# Point mutations in a nanobody against an FlgD/Vpr Ig-like domain

The target is the FlgD/Vpr Ig-like domain-containing protein from Bacteroides sp. SM23_62.

Target sequence: MVPNEFELGQNYPNPFNPTTHIQYAIARTADVSLSIFDLMGREIKTLVSDKKSQGSYTAIWDGTDNTGQKVASGIYFYRLKSDGITLTKRMVLLR

Starting nanobody sequence: EVQLVESGGGLVQPGGSLRLSCAASGFTSSTGSMAWFRQAPGKEREGVSGIELSDGKTYYADSVKGRFTISSDNAKNTVYLQMNSLRPEDTAVYYCARTPFGLEDFRDEELFVYWGKGTLVTVSS

In silico complex, binder last:
């Protein structure tokens, strides 16, 4: 079934160590950003930054920042931005 | 360390007013969002009002629209809830909560990282 709304799924597994999967849906062709943020709202990892067509997708996070360094156990947020829409969810990394 | 401290709760008669304050420490004050939640005895906690700190956009639950006003003083790192025309059903513990992000749905507790311990508001004759 082709998605008709932008959606951001709860990551699985959650809690995770160190790898988790994030499902999301794109309702129409648009630039897509999916990024990981810490508790202070600082972006620590960009998972997706490109144009995507309508469809369902999965991104994977391995608990590292953009330099490849492991981040600490804790609460993180992931945020989908596309077509003027922003969706945010939280996840828990337990090493 | 980020801390949120609510104040201004108390006992007030129906029709009265109270102003709640939420002072934050450990945050730079101009980013993110804040919301007020309340929990009456025996009920689930519910979102009351929210404000995006960067642009001042505000949100209200239908039950409080026209009676409550949320505002911020970013220089003092403090957010206020002015509660007018109080009713007995407004009796609850009021919590402030803060997120580093903009509000998608101010009622969604999962977005909020930091929570105060709450301040009691009692509206009774």
């Amino acid at each position: 079934m082709v998605p008709n709304e932008f959606e951001l799924g709860q990551n699985y597994p959650n809690p995770f160590n160190p790898t988790t999967h994030i499902q999301y849906a794109i309702a129409r062709t648009a630039d897509v950003s999916l990024s990981i943020f810490d508790l202070m709202g600082r972006e620590i990892k960009t998972l997706v930054s490109d144009k995507k067509s309508q469809g369902s997708y999965t991104a994977i996070w391995d608990g590292t920042d953009n330099t490849g360094q492991k981040v600490a156990s804790g609460i993180y947020f992931y945020r989908l931005k596309s077509d003027g829409i922003t969706l945010t969810k939280r996840m828990v990394l337990l090493r | 360390e980020v801390q949120l401290v609510e104040s201004g709760g108390g006992l007030v008669q129906p029709g009265g007013s109270l102003r709640l304050s939420c002072a934050a420490s450990g945050f730079t004050s101009s980013t993110g969002s804040m919301a007020w939640f309340r929990q009456a005895p025996g009920k689930e906690r519910e979102g009351v009002s929210g404000i995006e700190l960067s642009d001042g956009k505000t949100y209200y639950a239908d039950s409080v629209k026209g009676r409550f006003t949320i505002s911020s003083d970013n220089a003092k790192n403090t957010v206020y809830l002015q509660m007018n025309s109080l009713r007995p059903e407004d009796t609850a513990v009021y919590y402030c909560a803060r997120t580093p992000f903009g509000l998608e749905d101010f009622r969604d507790e999962e977005l909020f990282v930091y929570w105060g311990k709450g301040t009691l508001v009692t509206v009774s004759s």

The structures and binding effects described here were all computed, not measured, and only experiments could confirm them.

## Phe27Ser + Phe101Met

Put simply, Phe27Ser + Phe101Met was predicted to make this binder stick to the target more tightly. Residue 27 is in CDR1, where Phe27 had no lasting contact with the target and Ser27 only grazed the target's Met40. Residue 101 is in CDR3. Phe101 had covered the target's Phe37, Gly41, Phe77, Arg79 and Thr88, and Met101 kept all of these but Gly41. The binder's Pro100 moved from Met40 and Gly41 to Leu39 and Phe77. Methionine is flexible and greasy, which may suit this surface, but the two mutations were not tested apart. The double mutant became the parent sequence.

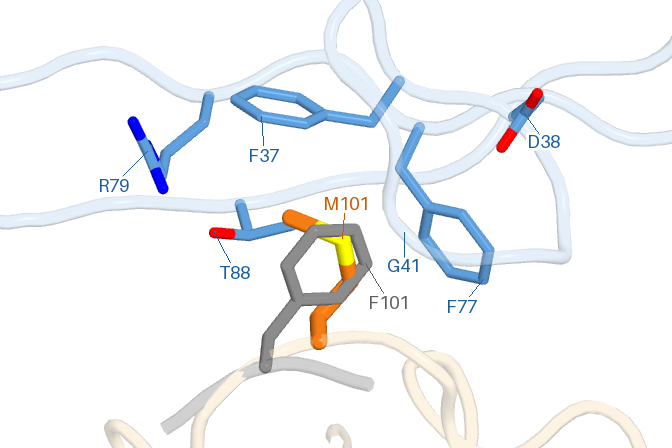
Close-up of Phe27Ser + Phe101Met at residue 101, with the old side chain in gray, the new one in orange and target residues including Phe37, Phe77, Arg79 and Thr88 in blue. Here and below, any dashes link polar atoms that lie close in one sampled model; a bond that most other predictions lack is treated as absent in the text.

## Pro100Asp

Against the target, Pro100Asp made for a far worse binder, according to the predictions. In the parent sequence, Pro100 in CDR3 nestled against the target's Leu39 and Phe77, two hydrophobic side chains. With Asp100 the modelling gave no trustworthy placement, so its new contacts are unknown. A likely reason is that a negative charge gains little from greasy neighbors and pays a cost for leaving water. The parent sequence stayed as it was.

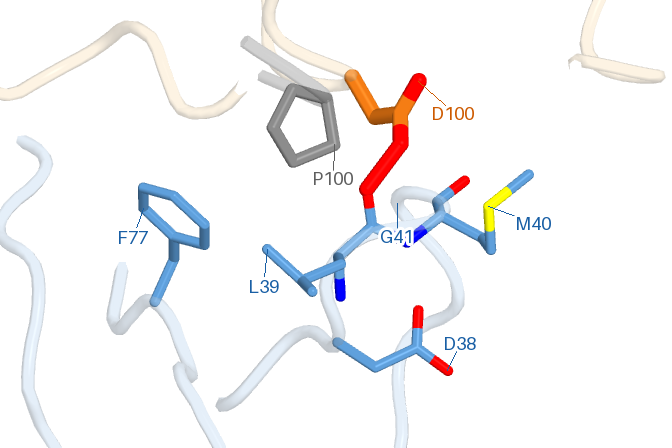
Close-up of Pro100Asp, with target residues Leu39, Met40, Gly41 and Phe77 among those drawn.

## Glu104Gly + Leu111Phe

Applied to the parent sequence, Glu104Gly + Leu111Phe was predicted to disfavor binding strongly. Both residues are in CDR3. Glu104 had rested on the target's Thr86 and hydrogen-bonded to Thr88, while Leu111 had also lain against Thr88. No reliable arrangement was found for the double mutant. Glycine has no side chain to replace the glutamate's contacts, and phenylalanine is bulkier than leucine, so either change could have contributed. The pair cannot show which one mattered more, and neither was kept.

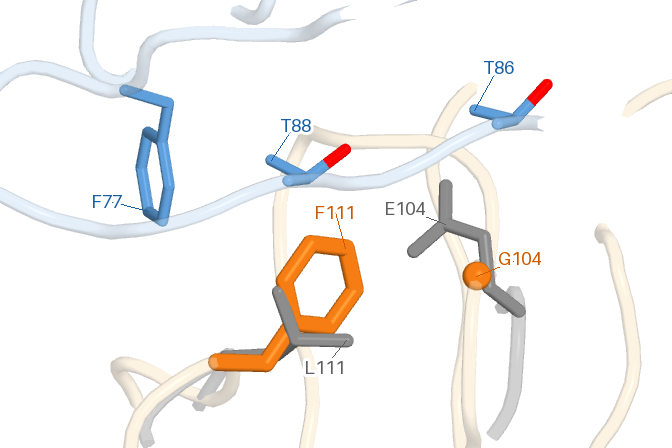
Close-up of Glu104Gly + Leu111Phe, with target residues Phe77, Thr86 and Thr88 drawn.

## Met101Leu

Predicted binding of the target by this binder deteriorated after Met101Leu. Met101 had spanned the target's Phe37, Phe77, Arg79 and Thr88. The model could not place Leu101 with confidence, so the lost contacts cannot be listed. Both side chains are hydrophobic, which means greasiness alone does not account for the result. Leucine is shorter and branched, and may have covered this patch less well than the longer, more flexible methionine. Met101 remained in the parent sequence.

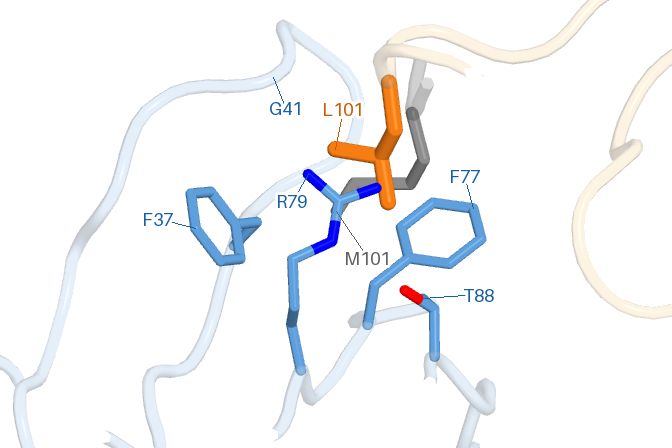
Close-up of Met101Leu, with target residues Phe37, Gly41, Phe77, Arg79 and Thr88 drawn.

## Leu103Thr

Swapping in Leu103Thr was predicted to leave the binder a stronger binder of the target. Residue 103 is in CDR3, yet neither Leu103 nor Thr103 held a lasting contact with the target, so direct contacts do not explain the gain. One possible reading is that a greasy side chain with no hydrophobic partner was a small liability, and that the more polar threonine was better tolerated there. Leu103Thr was carried forward into the parent sequence.

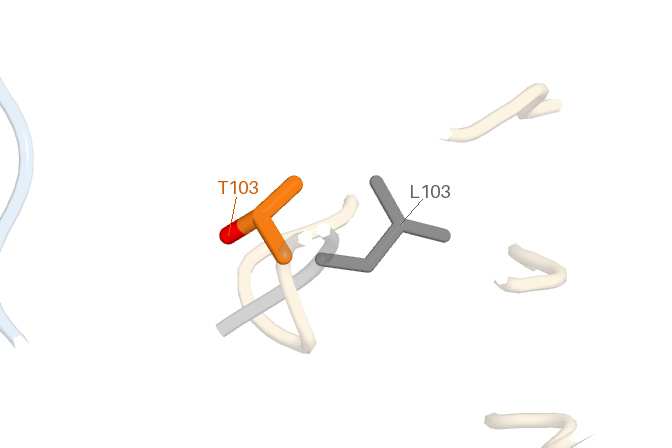
Close-up of Leu103Thr, where no target residue is near enough to be drawn.

## Tyr114Thr

Put simply, Tyr114Thr was predicted to make this binder stick to the target less tightly. Tyr114, near the end of CDR3, had made only light contact with the target's Leu39 in the parent sequence. Thr114 made no lasting contact at all. Threonine is much smaller than tyrosine and lacks its aromatic ring, so the loss of that modest cover over Leu39 may be part of the cause. The parent sequence kept Tyr114.

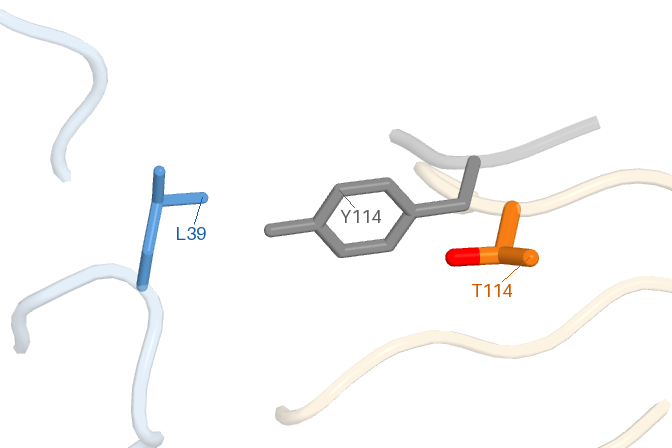
Close-up of Tyr114Thr, with target residue Leu39 drawn.

## Gly102Tyr

Against the target, Gly102Tyr made for a worse binder, again by prediction. Gly102 sits in CDR3 beside Met101, and its backbone had hydrogen-bonded to the target's Arg79. In the mutant that bond was gone, and Tyr102 merely brushed Thr88. Glycine is the smallest residue, so a large aromatic side chain probably did not fit where the backbone had come close to the target. The mutation was dropped.

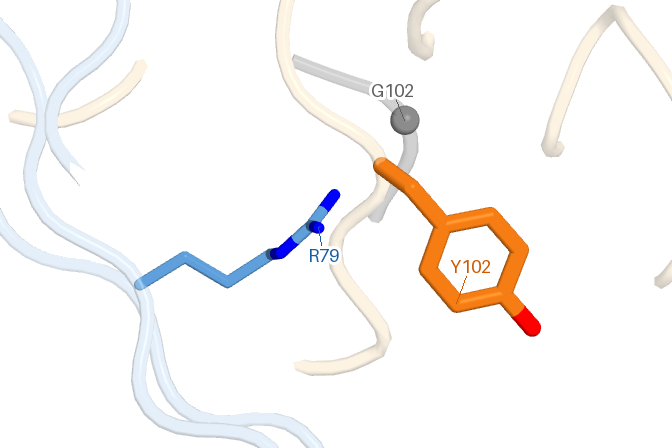
Close-up of Gly102Tyr, with target residue Arg79 drawn.

## Thr99Val

Applied to the parent sequence, Thr99Val was predicted to disfavor binding strongly. Thr99, at the start of CDR3, had touched the target's Phe77 only lightly, and no dependable position was found for Val99. The two side chains are close in size, though valine lacks threonine's hydroxyl group. So slight a contact does not explain so large a loss, and the cause remains open. Thr99 was retained.

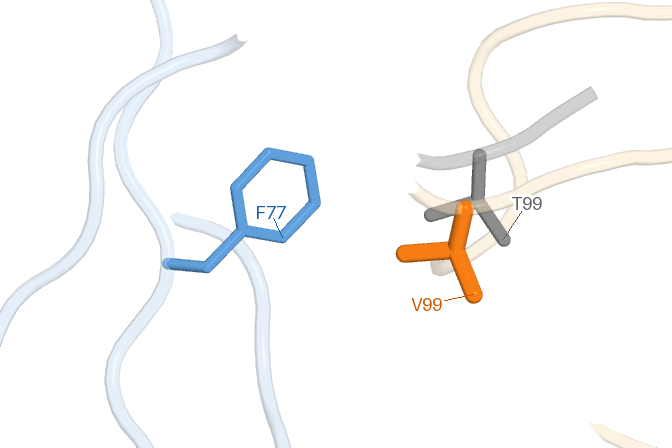
Close-up of Thr99Val, with target residue Phe77 drawn.

## Pro100Tyr

Predicted binding of the target by this binder deteriorated sharply after Pro100Tyr. Pro100 had sat against the target's Leu39 and Phe77, whereas Tyr100 lay against Met40 instead. The binder as a whole settled differently on the target, and Met101 lost its contact with Thr88. Tyrosine is far larger than proline, and its bulk may have pushed the loop away from its earlier position. The parent sequence kept Pro100.

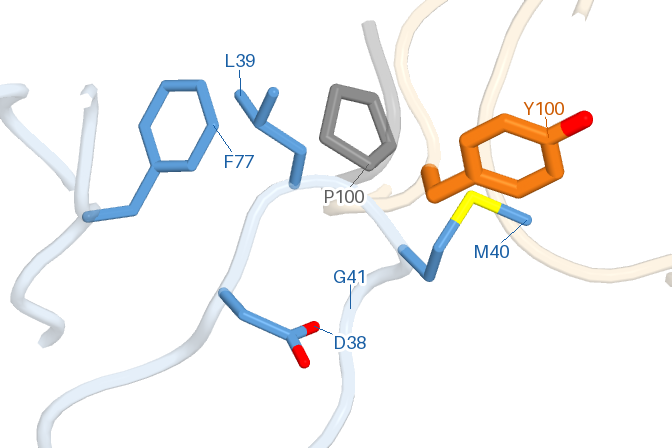
Close-up of Pro100Tyr, with target residues Leu39, Met40, Gly41 and Phe77 among those drawn.

## Thr31Asn

Swapping in Thr31Asn was predicted to leave the binder about as good a binder of the target as before. Residue 31 is in CDR1, and neither Thr31 nor Asn31 had a lasting contact with the target. Both side chains are small, polar and uncharged, so a near-neutral result is unsurprising. With no gain to carry forward, the parent sequence was left unchanged.

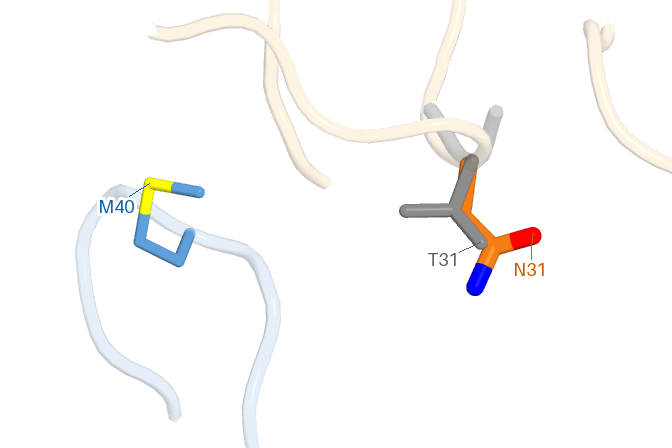
Close-up of Thr31Asn, with target residue Met40 drawn.

## Glu104Val

Put simply, Glu104Val was predicted to make this binder stick to the target more tightly. By this stage, with Thr103 beside it, Glu104 no longer held a steady contact with the target. Val104 touched Thr88 lightly, and the neighboring Thr103 came to rest on Thr86. A small hydrophobic side chain may suit this spot better than a charged one without a partner, although the new contacts were modest. Glu104Val joined the parent sequence.

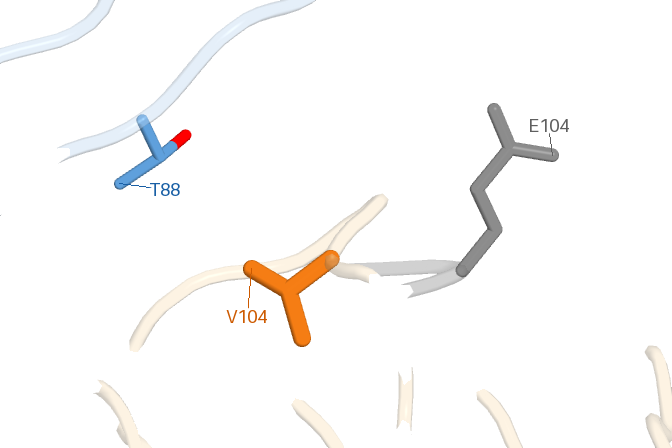
Close-up of Glu104Val, with target residue Thr88 drawn.

## Glu110Arg

Against the target, Glu110Arg made for a worse binder in the predictions. Glu110, late in CDR3, had formed a backbone hydrogen bond to the target's Arg90. Arg110 lost that bond and placed its positive charge near the target's Lys89, which is also positive. Leu111 lost its contact with Thr88 too. There were gains elsewhere: Pro100 reached Gly41, the backbone of Thr103 hydrogen-bonded to Thr88, and Val104 pressed more firmly on Thr88. They did not make up the difference, perhaps because of the charge repulsion. Glu110 stayed.

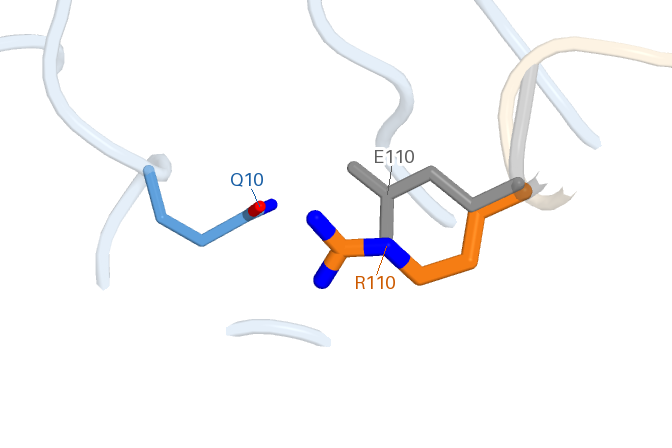
Close-up of Glu110Arg, with target residue Gln10 drawn.

## Val113Asp

Applied to the parent sequence, Val113Asp was predicted to disfavor binding strongly. Val113, in the last part of CDR3, had been surrounded by the target's Leu39, Ile75 and Phe77. No believable placement emerged for Asp113. All three neighbors are hydrophobic, so a charged side chain probably had nothing there to offset the cost of losing water. The parent sequence kept Val113.

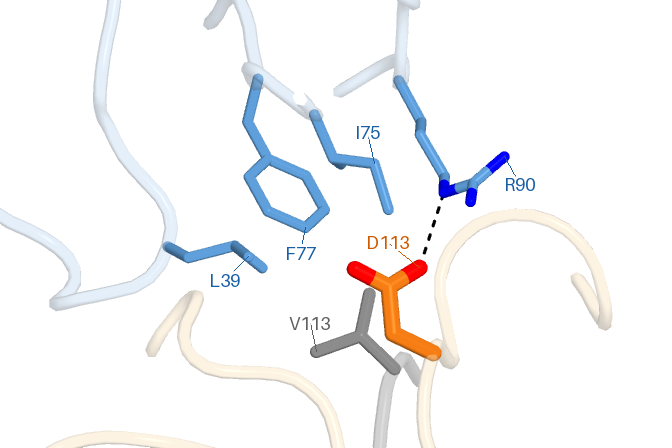
Close-up of Val113Asp, with target residues Leu39, Ile75, Phe77 and Arg90 drawn.

## Thr103Asp

Predicted binding of the target by this binder improved after Thr103Asp. Thr103 had leaned on the target's Thr86. Asp103 gave up that contact, and its backbone formed a hydrogen bond to Arg79. That bond does not come from the new side chain, but a negative charge near a positive arginine may also have helped. The mutation was carried forward, so the parent sequence now had Asp103.

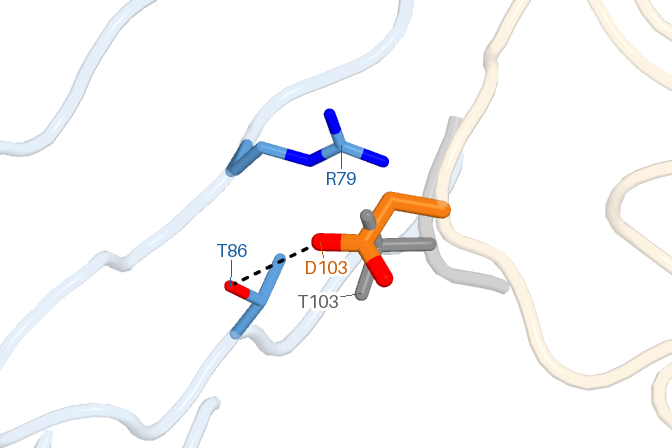
Close-up of Thr103Asp, with target residues Arg79 and Thr86 drawn.

## Asp108His + Phe112Gln

Swapping in Asp108His + Phe112Gln was predicted to leave the binder a much weaker binder of the target. Both residues are in CDR3, and both had touched the target only slightly, Asp108 at Thr88 and Phe112 at Arg90. His108 held no lasting contact, while the backbone of Gln112 gained a hydrogen bond to Arg90. Elsewhere, the backbone hydrogen bonds from Gly102 and Asp103 to Arg79 disappeared, as did Val113's contact with Ile75. These losses fit the result, but the blame cannot be divided between the two mutations. Neither was kept.

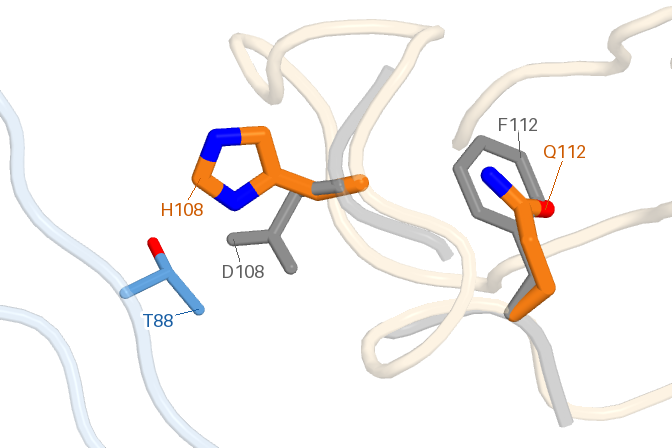
Close-up of Asp108His + Phe112Gln, with target residue Thr88 drawn.

## Met101Trp

Put simply, Met101Trp was predicted to make this binder stick to the target much less tightly. Trp101 kept all of Met101's contacts, with Phe37, Phe77, Arg79 and Thr88, and added Gly41. Its surroundings changed, however: Pro100 left Leu39 and Phe77 for Gly41, and Val113 lost Ile75. The bulky ring system probably gained its own contact at the expense of its neighbors'. Met101 was retained.

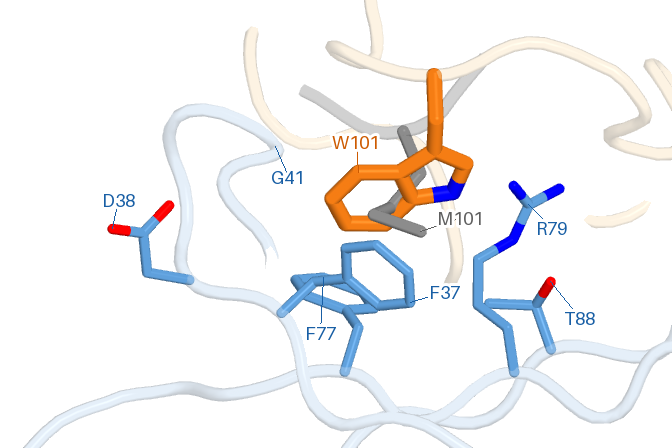
Close-up of Met101Trp, with target residues Phe37, Gly41, Phe77, Arg79 and Thr88 among those drawn.

## Met101Phe + Val113Ser

Against the target, Met101Phe + Val113Ser made for a far worse binder, as modelled. Phe101 kept the methionine's contacts and added Gly41. Ser113 only skimmed Leu39 and Phe77 and lost Ile75 altogether. Pro100 exchanged Phe77 for Gly41, and Asp103's backbone hydrogen bond to Arg79 vanished. Serine is small and polar, a poor match for a hydrophobic pocket, but the aromatic ring at 101 may have contributed as well. The parent sequence was unchanged.

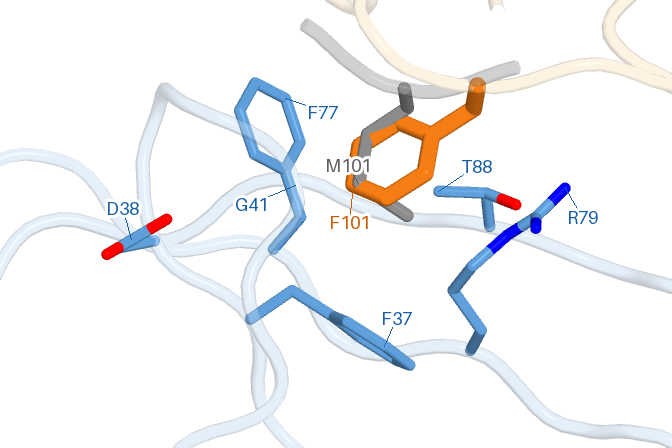
Close-up of Met101Phe + Val113Ser at residue 101, with target residues Phe37, Gly41, Phe77, Arg79 and Thr88 among those drawn.

## The final sequence

The best design overall carried Phe27Ser, Phe101Met, Leu103Asp and Glu104Val. It was predicted to bind far better than the starting nanobody, and its modelled interface deserves moderate confidence.

Final nanobody sequence: EVQLVESGGGLVQPGGSLRLSCAASGSTSSTGSMAWFRQAPGKEREGVSGIELSDGKTYYADSVKGRFTISSDNAKNTVYLQMNSLRPEDTAVYYCARTPMGDVDFRDEELFVYWGKGTLVTVSS

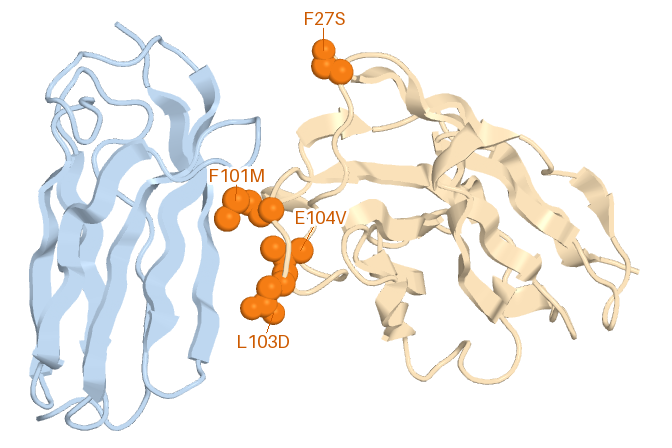
The whole final complex, with the target in pale blue, the binder in pale orange and the side chains that differ from the start as orange spheres.

## What this target wants from a binder

The predictions favor a CDR3 that lays a compact hydrophobic surface over the target's Leu39, Ile75 and Phe77. Pro100 and Val113 supply much of it. Position 100 tolerated neither a charge nor a large aromatic ring, and position 113 did not tolerate a charge. Serine at 113 also looks unfavorable, though it was tested only alongside another mutation.

Position 101 favors methionine, which reaches Phe37, Phe77, Arg79 and Thr88. Leucine and tryptophan were both predicted to be worse, and phenylalanine fared poorly in the one pair that reintroduced it. Extra contacts at this position did not guarantee tighter predicted binding.

Next to it, Gly102 is best left small, so that its backbone can hydrogen-bond to Arg79. Position 103 favors polar side chains over leucine, with aspartate the best of those tried. Position 104 favors valine over an unpartnered glutamate. Leu111 lies on Phe77, Thr88 and Lys89 in the final model, but its one replacement was never tested alone.

Toward the target's Lys89 and Arg90, added positive charge is best avoided, and Glu110 is better kept. Thr99 and Tyr114 are also worth keeping, even though their contacts were too slight to explain fully why. CDR1 offers less guidance: Thr31Asn changed almost nothing, and the effect of Phe27Ser was never isolated.